# Nanobody variants against a bacterial ASCH domain-containing protein

Target, a bacterial ASCH domain-containing protein: MKALSIRQPWAWLILRPDLAGSGRAAAIAAGMLKDIENRSWPTKVRGRVLIHASTSMTRAEYEAAQDPLWSVGGPTIELPPFDQLQRGGIVGVATIDECVHPVDRASRWHMDGAFGFHLVDAKPLPFVACKGALNFFDVPPDVAAQLRQMHELGAI

Starting nanobody, numbered sequentially along the chain: EVKLVESGGGLVQPGGSLRLSCAASGRTISGSNMGWYRQTPGKQRDLVAGIDFLGDTNYGDSVKGRFTISRDNTKNTVYLQMNSLKPEDTAVYYCAALLFEPEADRLVDYWGQGTQVTVSS

Predicted complex (target, then binder):
């Protein structure tokens, strides 16, 4: 199982575990979920990837993500409290369907000068503690077993 | 190195106008979200106006209809036209940019040094 480490609060903005049912569907249609992971490097990885929430987050990063400059032309961002953001484990899954070149950006979530991994079908998962790594990585066998068991029990 | 330099502040009478400029160097800002903030002593910085790379704008409630943000990409500059100024608009005005930093692989906000605007009779 491949995973990608993403810092909070950006992983939360991709997954939006606070939204369910018709409210989530409406939010997706309104562009409220972050649909781009910004990286300085391109990828050929496609398909379903696990989202790992990185261990560290500074107060400065948390405050920057709430900066109104993120919501120009779009909905206001309201993050959960700093201490309620899950870190140091698997928090969800999403599909990478494209790596968008910097010159082709269109999403408000795609930052200038970055490669954008376009994310669709994001789904929050129950937290599974896991060490992160640089770039895409394979989760440890014990973490993979937990995730497969969750899938077989219909939890994911 | 990215630098943001504000200019155009000063003293003006109520009902007057000012135009603030924010010149950026070290990086092209045409693809960036840019904004103006203001701060009075003892308070947090408040958003005055923002503009995104698509050209959409937003404004703080107290300045809607009086202030206009614009961008001139050929001069790498963002402007704030301030009309019908009130004493309540007295503050230090800061230019800000939200940029992706490749070396850090994350977003970083940059701030100018600020320019004083004083609206007084």
């Amino acid at each position: 199982m491949k995973a990608l480490s993403i810092r909070q609060p950006w992983a939360w903005l991709i997954l939006r575990p606070d939204l369910a049912g018709s409210g989530r569907a409406a939010a997706i249609a309104a562009g409220m979920l972050k649909d781009i992971e910004n990286r300085s490097w391109p990828t050929k990885v496609r398909g379903r990837v696990l989202i790992h929430a990185s261990t560290s987050m500074t107060r400065a990063e948390y405050e920057a993500a709430q900066d109104p400059l993120w919501s120009v032309g779009g909905p206001t961002i309201e993050l959960p409290p700093f201490d309620q953001l899950q870190r140091g484990g698997i928090v969800g899954v999403a599909t990478i369907d494209e790596c968008v070149h910097p010159v082709d950006r269109a999403s408000r979530w795609h930052m200038d000068g970055a490669f954008g991994f376009h994310l669709v079908d994001a789904k929050p998962l129950p937290f599974v503690a896991c060490k992160g790594a640089l770039n895409f990585f394979d989760v440890p066998p014990d973490v993979a077993a937990q995730l497969r068991q969750m899938h077989e029990l219909g939890a994911i | 190195e990215v630098k943001l330099v504000e200019s155009g502040g000063g003293l003006v009478q109520p009902g007057g106008s000012l135009r603030l400029s924010c010149a950026a160097s070290g990086r092209t800002i045409s693809g960036s979200n840019m904004g103006w903030y203001r701060q009075t002593p003892g308070k947090q910085r408040d958003l005055v106006a923002g503009i995104d790379f698509l050209g959409d704008t937003n404004y703080g409630d107290s300045v809607k209809g009086r202030f206009t943000i614009s961008r001139d990409n050929t001069k790498n500059t963002v402007y704030l036209q301030m009309n019908s100024l009130k004493p309540e608009d007295t503050a230090v005005y800061y230019c800000a940019a939200l940029l992706f930093e490749p070396e850090a692989d994350r977003l970083v906000d940059y701030w100018g040094q600020g320019t004083q605007v004083t609206v007084s009779s």

Every structure and effect on binding described here came from computation, and none was measured in an experiment.

## CDR3 beside the target's Asp67

The first variant had arginine in place of Asp109, a CDR3 residue lying near the target's Asp67. It was predicted to bind more tightly and became the parent sequence, the basis for further changes. Arg109 formed a salt bridge with that aspartate, so the gain probably came from exchanging a repulsive pair of charges for a compatible one.

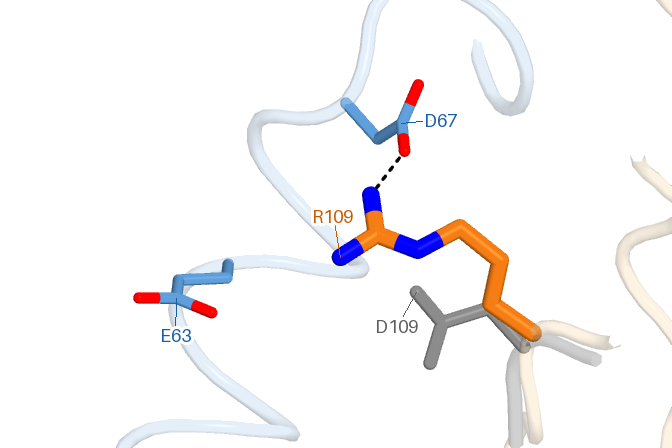
Arginine in place of Asp109 near target Glu63 and Asp67, with the old side chain gray, the new one orange and target residues blue. The close-ups each come from a single predicted structure, whose polar contacts are dashed; the text follows the consensus of the predictions, so the two can differ.

## CDR2 and CDR1

In CDR2, leucine in place of Thr57 was combined with tryptophan in place of Asn58. The threonine had grazed target Val72, while the asparagine rested against it. The pair was predicted to be tolerated, without benefit, and was not kept. Leu57 stayed peripheral, and Trp58 reached target Pro68 as well as Val72, apparently adding surface of little value.

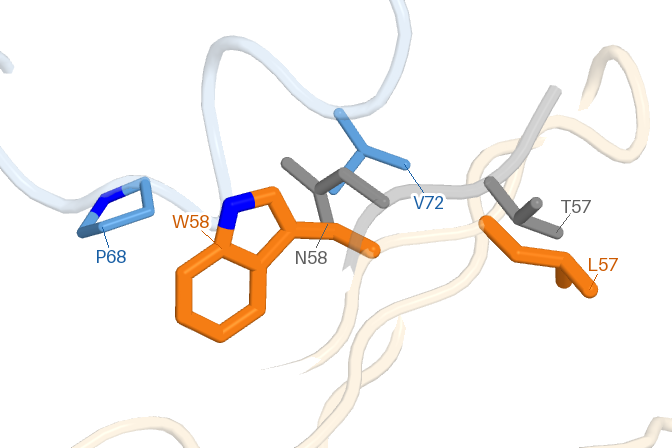
Tryptophan in place of Asn58 and leucine in place of Thr57, with target Pro68 and Val72.

Phenylalanine went in place of Leu54, which had no lasting contact with the target. Predicted binding stayed about the same, and leucine was retained. The ring lay against target Ala106, Ser107 and Arg108, but the binder's Phe53 lost contact with that arginine, so one contact may simply have replaced another.

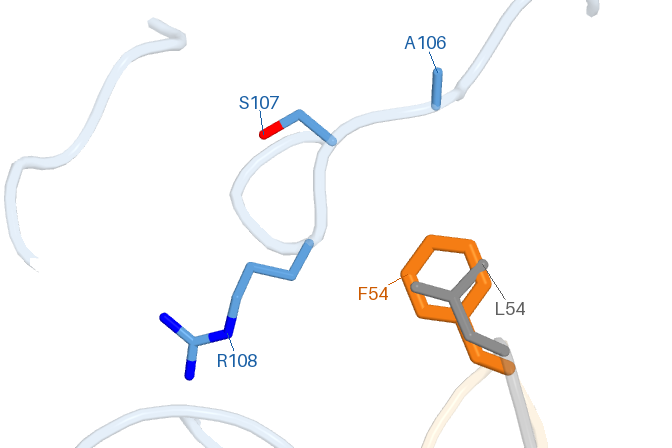
Phenylalanine in place of Leu54, with target Ala106, Ser107 and Arg108.

In CDR1, glutamine was tried in place of Gly35, which had only brushed target Leu69. This variant was superior by the score and became the parent sequence. Gln35 made no consistent contact itself, suggesting an indirect effect. Elsewhere, the binder's Phe100 reached target Ser40 and its Asp105 gained a hydrogen bond to target Trp41, while its Asn33 and Tyr37 lost contacts with target Leu69.

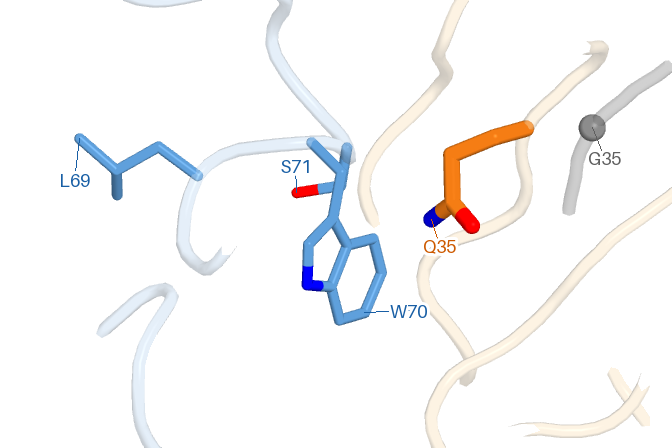
Glutamine in place of Gly35, with target Leu69, Trp70 and Ser71.

The next variant carried proline in place of Asn33 and glycine in place of Asp105. Asn33 had hydrogen-bonded to the backbone of target Arg108, while Asp105, in CDR3, had lain against target Arg39 and hydrogen-bonded to Ser40 and Trp41. The variant was expected to be a weaker binder and was dropped. Pro33 met target Met111, but Gly105 held on to nothing. The lost aspartate bonds were a plausible cause, although this pair alone could not assign blame.

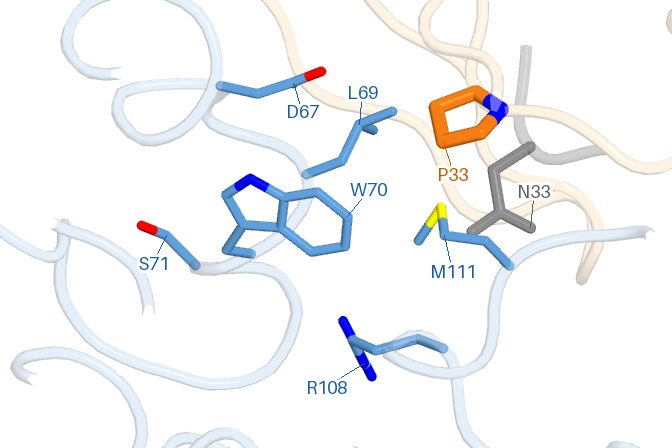
Proline in place of Asn33, with target residues including Leu69, Arg108 and Met111.

## CDR3 against the target's helices

Leucine was placed at position 109, in place of the arginine, which in this parent sequence leaned on target Ala64. The change was predicted to be neutral, so arginine stayed. Leu109 kept the same contact. Since an uncharged residue served equally well, the earlier gain here probably owed more to removing aspartate than to forming a salt bridge.

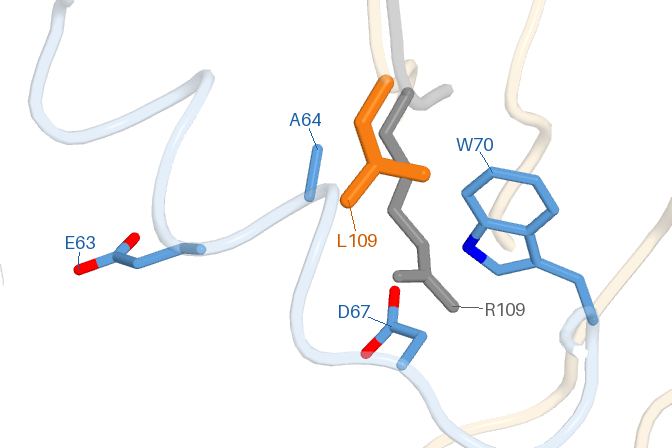
Leucine in place of Arg109, with target Glu63, Ala64, Asp67 and Trp70.

Valine was tried in place of Leu98, which nestled against target Trp10 and Trp70. This variant was predicted to bind far more weakly and was discarded. Val98 only skimmed target Ala64, Asp67 and Met111. Valine is one carbon shorter than leucine and apparently could not reach the tryptophans.

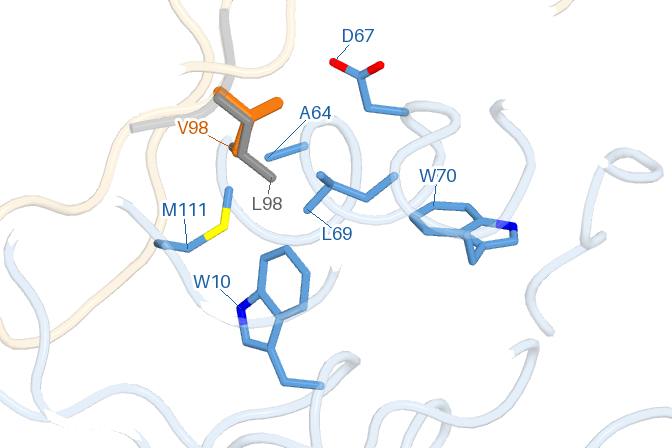
Valine in place of Leu98, with target residues including Trp10, Ala64 and Trp70.

Phenylalanine in place of Leu98 altered the same contact with the target's tryptophans. It was inferior by the score, and leucine remained. Phe98 touched both tryptophans, plus target Ala64 and Met111. With a smaller and a larger side chain both disfavored, shape seemed to matter more here than the amount of hydrophobic contact.

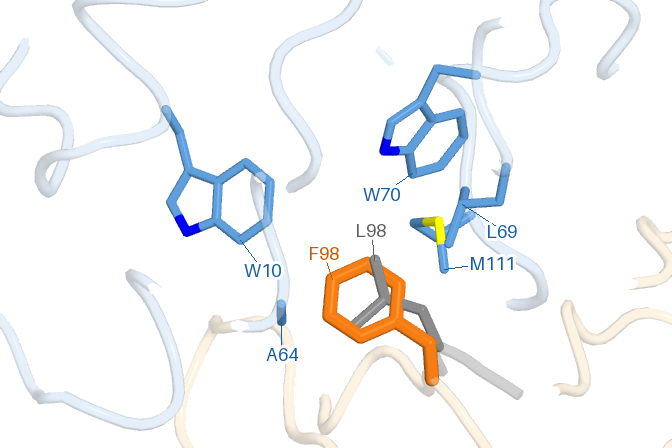
Phenylalanine in place of Leu98, with target Trp10, Ala64, Leu69, Trp70 and Met111.

Another variant paired proline in place of Asn33 with isoleucine in place of Leu107. The asparagine had bonded to the backbone of target Arg108, and the leucine had sat against target Trp10 and Met111. Expected to be a stronger binder, this variant became the parent sequence. Pro33 settled on target Leu69, Ile107 kept the leucine's partners, and the backbone of the binder's Pro102 gained a hydrogen bond to target Ser40. Both new residues restrict backbone motion and may have steadied their loops, but neither could be credited separately.

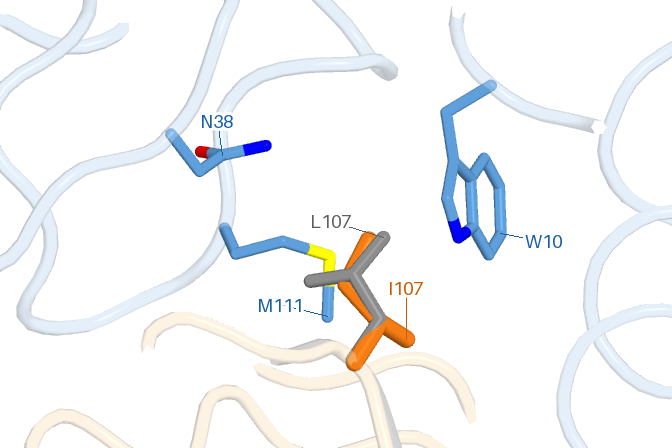
Isoleucine in place of Leu107, with target Trp10, Asn38 and Met111.

## The margins of CDR1 and CDR2

Valine went in place of Met34, a CDR1 residue without a regular partner on the target. The variant was level with the parent sequence by the score and was set aside. Val34 had no partner either, which probably explained the indifference.

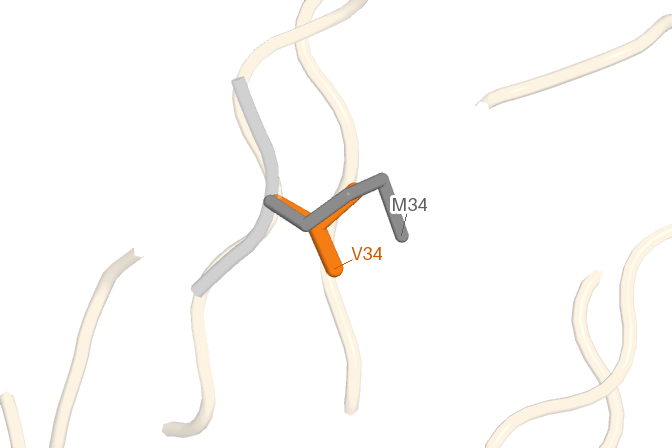
Valine in place of Met34, with no target residue near enough to draw.

Tyrosine in place of Ile51 changed a CDR2 residue that lightly touched target Leu69. It was predicted to be tolerated but was not adopted. Tyr51 made no lasting contact, and the nanobody shifted on the target. Its Gly31 and Phe53 left target Arg105 while its Arg27 bonded to the backbone of target Asp112, among other exchanges that may have cancelled out.

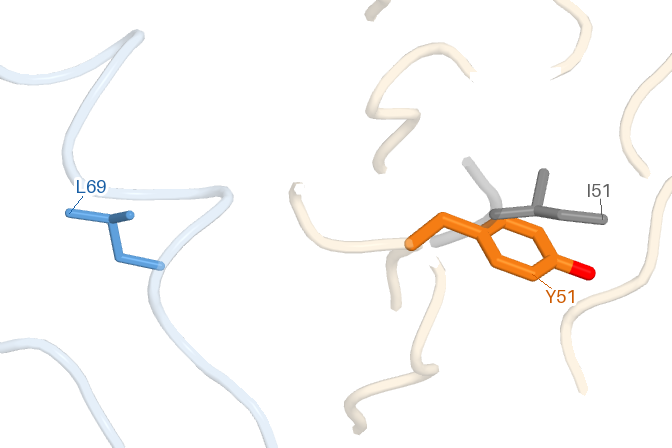
Tyrosine in place of Ile51, with target Leu69.

## CDR3 around the target's Ser40

Asparagine was tried in place of Pro102, whose backbone hydrogen-bonded to target Ser40. Binding was expected to be similar, and proline stayed. Asn102 rested against the same serine, perhaps making up for the missing bond.

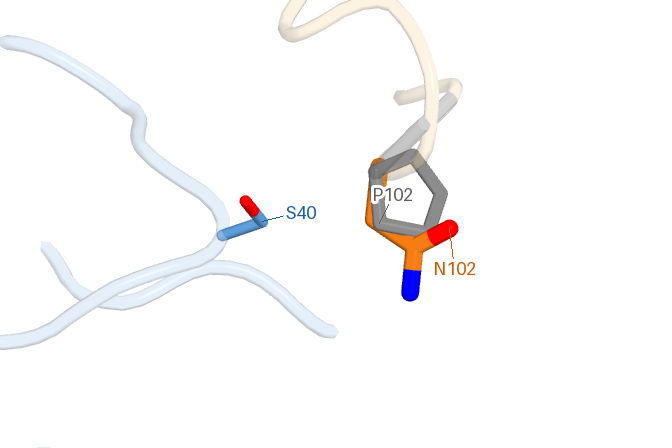
Asparagine in place of Pro102, with target Ser40.

Serine in place of Thr57 came together with asparagine in place of Phe100. Thr57 had grazed target Val72, whereas Phe100 had spread across target Asn38, Arg39, Ser40, Met111 and Ala114. The combination was predicted to be damaging and was not kept. Ser57 behaved like the threonine, but Asn100 retained only target Met111, and the nanobody moved. Loss of the broad aromatic ring was the likelier cause, though it was not tested alone.

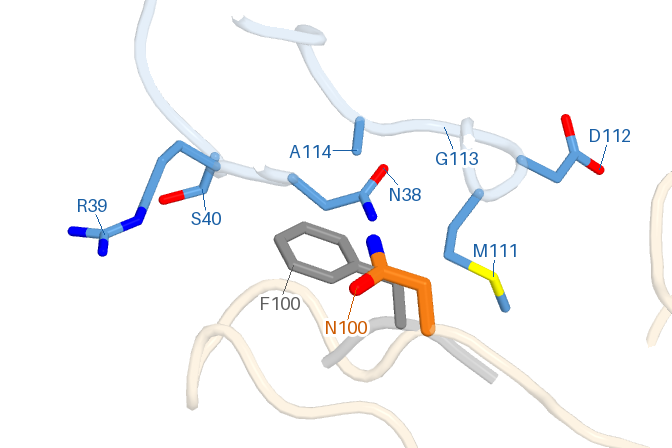
Asparagine in place of Phe100, with target Asn38 to Ser40 and Met111 to Ala114.

Valine went in place of Asp105, the hydrogen-bonding partner of target Ser40 and Trp41. The variant was predicted to bind more weakly, so aspartate remained. Val105 preserved the contact with target Arg39, but its hydrocarbon side chain could accept no hydrogen bonds. Together with the earlier glycine variant, this suggested that the position needed polar bonding.

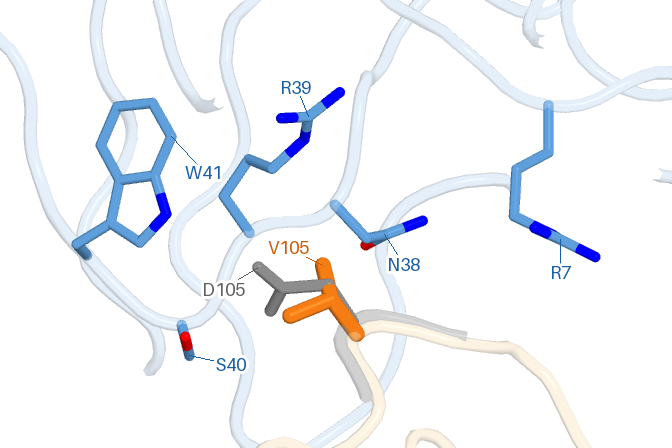
Valine in place of Asp105, with target Arg7 and Asn38 to Trp41.

## The surface facing the target's Leu69 and nearby loops

One variant combined tyrosine in place of Ser32 with phenylalanine in place of Gly50. The old residues had only glancing contacts, with target Asp112 and Leu69 respectively. It was inferior by the score and was dropped. Tyr32 remained marginal, while Phe50 pressed on target Leu69 and Val72, and the binder's Asn58, Leu98 and Pro102 lost contacts. The ring at position 50 may have crowded the interface, though the tyrosine could also have contributed.

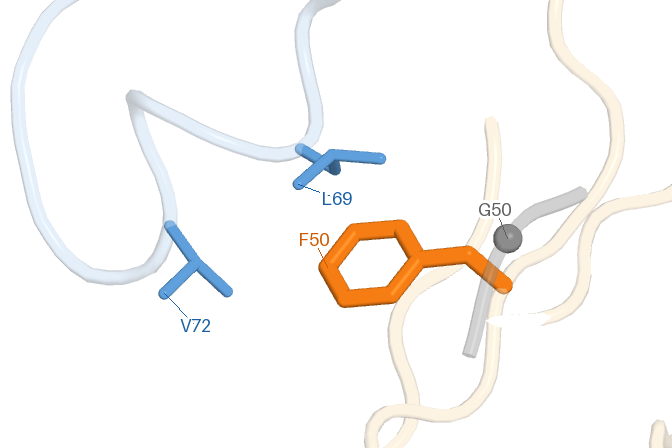
Phenylalanine in place of Gly50, with target Leu69 and Val72.

Glycine in place of Gln35 restored the starting residue, removing a side chain that now brushed target Asp67 and Leu69. The change was predicted to be advantageous and entered the parent sequence. Gly35 itself scarcely met the target, but the framework residues Tyr37 and Leu47 closed onto target Leu69. Glutamine had been favored before Pro33 and Ile107 arrived, so the preference here probably depended on the surrounding sequence.

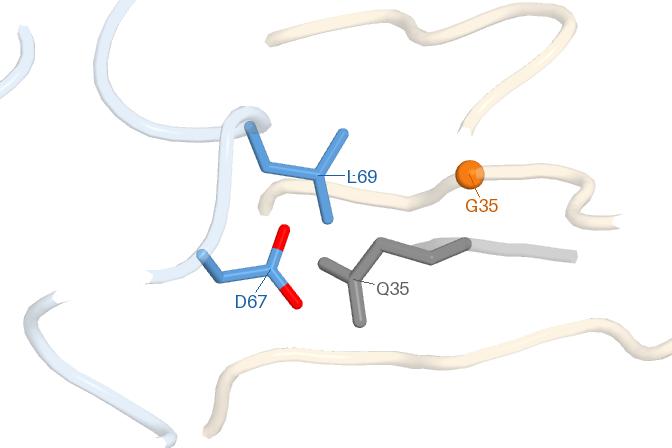
Glycine in place of Gln35, with target Asp67 and Leu69.

Phenylalanine in place of Leu54 was then paired with arginine in place of Phe100. Leu54 had skimmed target Ala106, and Phe100 had covered target Asn38 to Ser40, Met111 and Ala114. This variant was expected to be a weaker binder and was not kept. Phe54 again lay along target Ala106 to Arg108. Arg100 hydrogen-bonded to target Ser40 and the Gly113 backbone but lost Asn38 and Arg39. Because Phe54 had been neutral in an earlier parent sequence, the likelier explanation was that these bonds could not replace the aromatic packing.

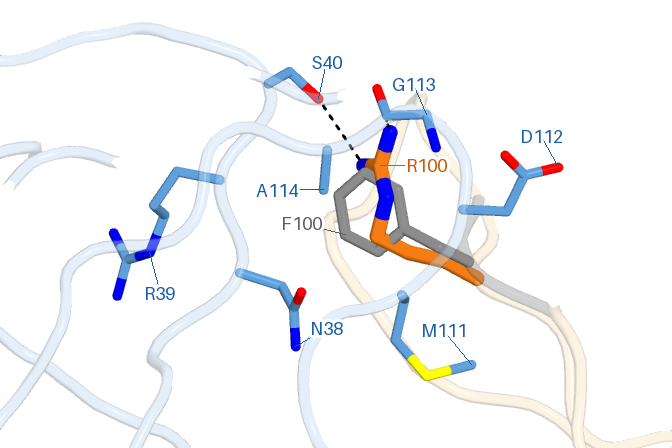
Arginine in place of Phe100, with target Asn38 to Ser40 and Met111 to Ala114.

Isoleucine was tried in place of Gly50, which lay just within reach of target Leu69 and Val72. The change was predicted to be damaging, and glycine stayed. Ile50 contacted both residues, but the binder's Tyr37 and Leu47 lost their hold on target Leu69. As with phenylalanine here, added bulk seemed to displace more useful contacts.

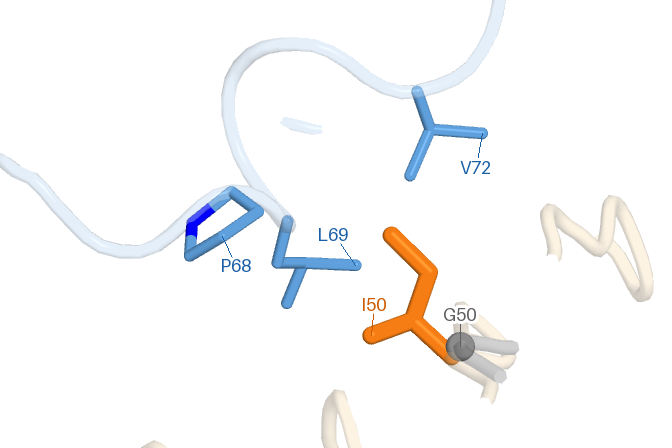
Isoleucine in place of Gly50, with target Pro68, Leu69 and Val72.

## The whole interface

The best design carried proline in place of Asn33, isoleucine in place of Leu107 and arginine in place of Asp109. It was predicted to bind far more tightly than the starting nanobody, and its interface was modelled with confidence.

Its sequence: EVKLVESGGGLVQPGGSLRLSCAASGRTISGSPMGWYRQTPGKQRDLVAGIDFLGDTNYGDSVKGRFTISRDNTKNTVYLQMNSLKPEDTAVYYCAALLFEPEADRIVRYWGQGTQVTVSS

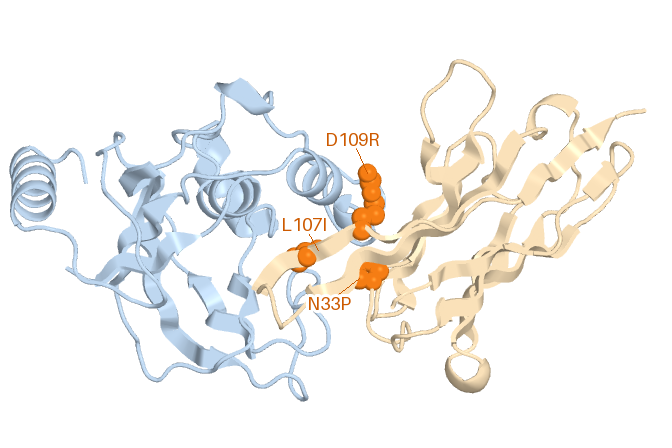
The whole final complex, with the target pale blue, the binder pale orange and side chains that differ from the start as orange spheres.

The predictions favored a binder anchored by CDR3. That meant leucine at 98 beside target Trp70, an aromatic ring at 100 spanning target Asn38 to Ser40 and Met111, and aspartate at 105 to bond with target Ser40 and Trp41. Position 109, near target Asp67, accepted arginine or leucine and did best without a negative charge. Proline at 33 and isoleucine at 107 were favored as a pair. Alongside them, glycines at 35 and 50 appeared to leave room for target Leu69 to meet the binder's Tyr37 and Leu47.

The predictions argued against shrinking or enlarging Leu98, putting polar side chains at 100, removing the hydrogen bonds at 105 and adding bulk at 50. The changes tried at binder positions 34, 51, 54, 57, 58 and 102 offered no predicted gain, even when they added contacts.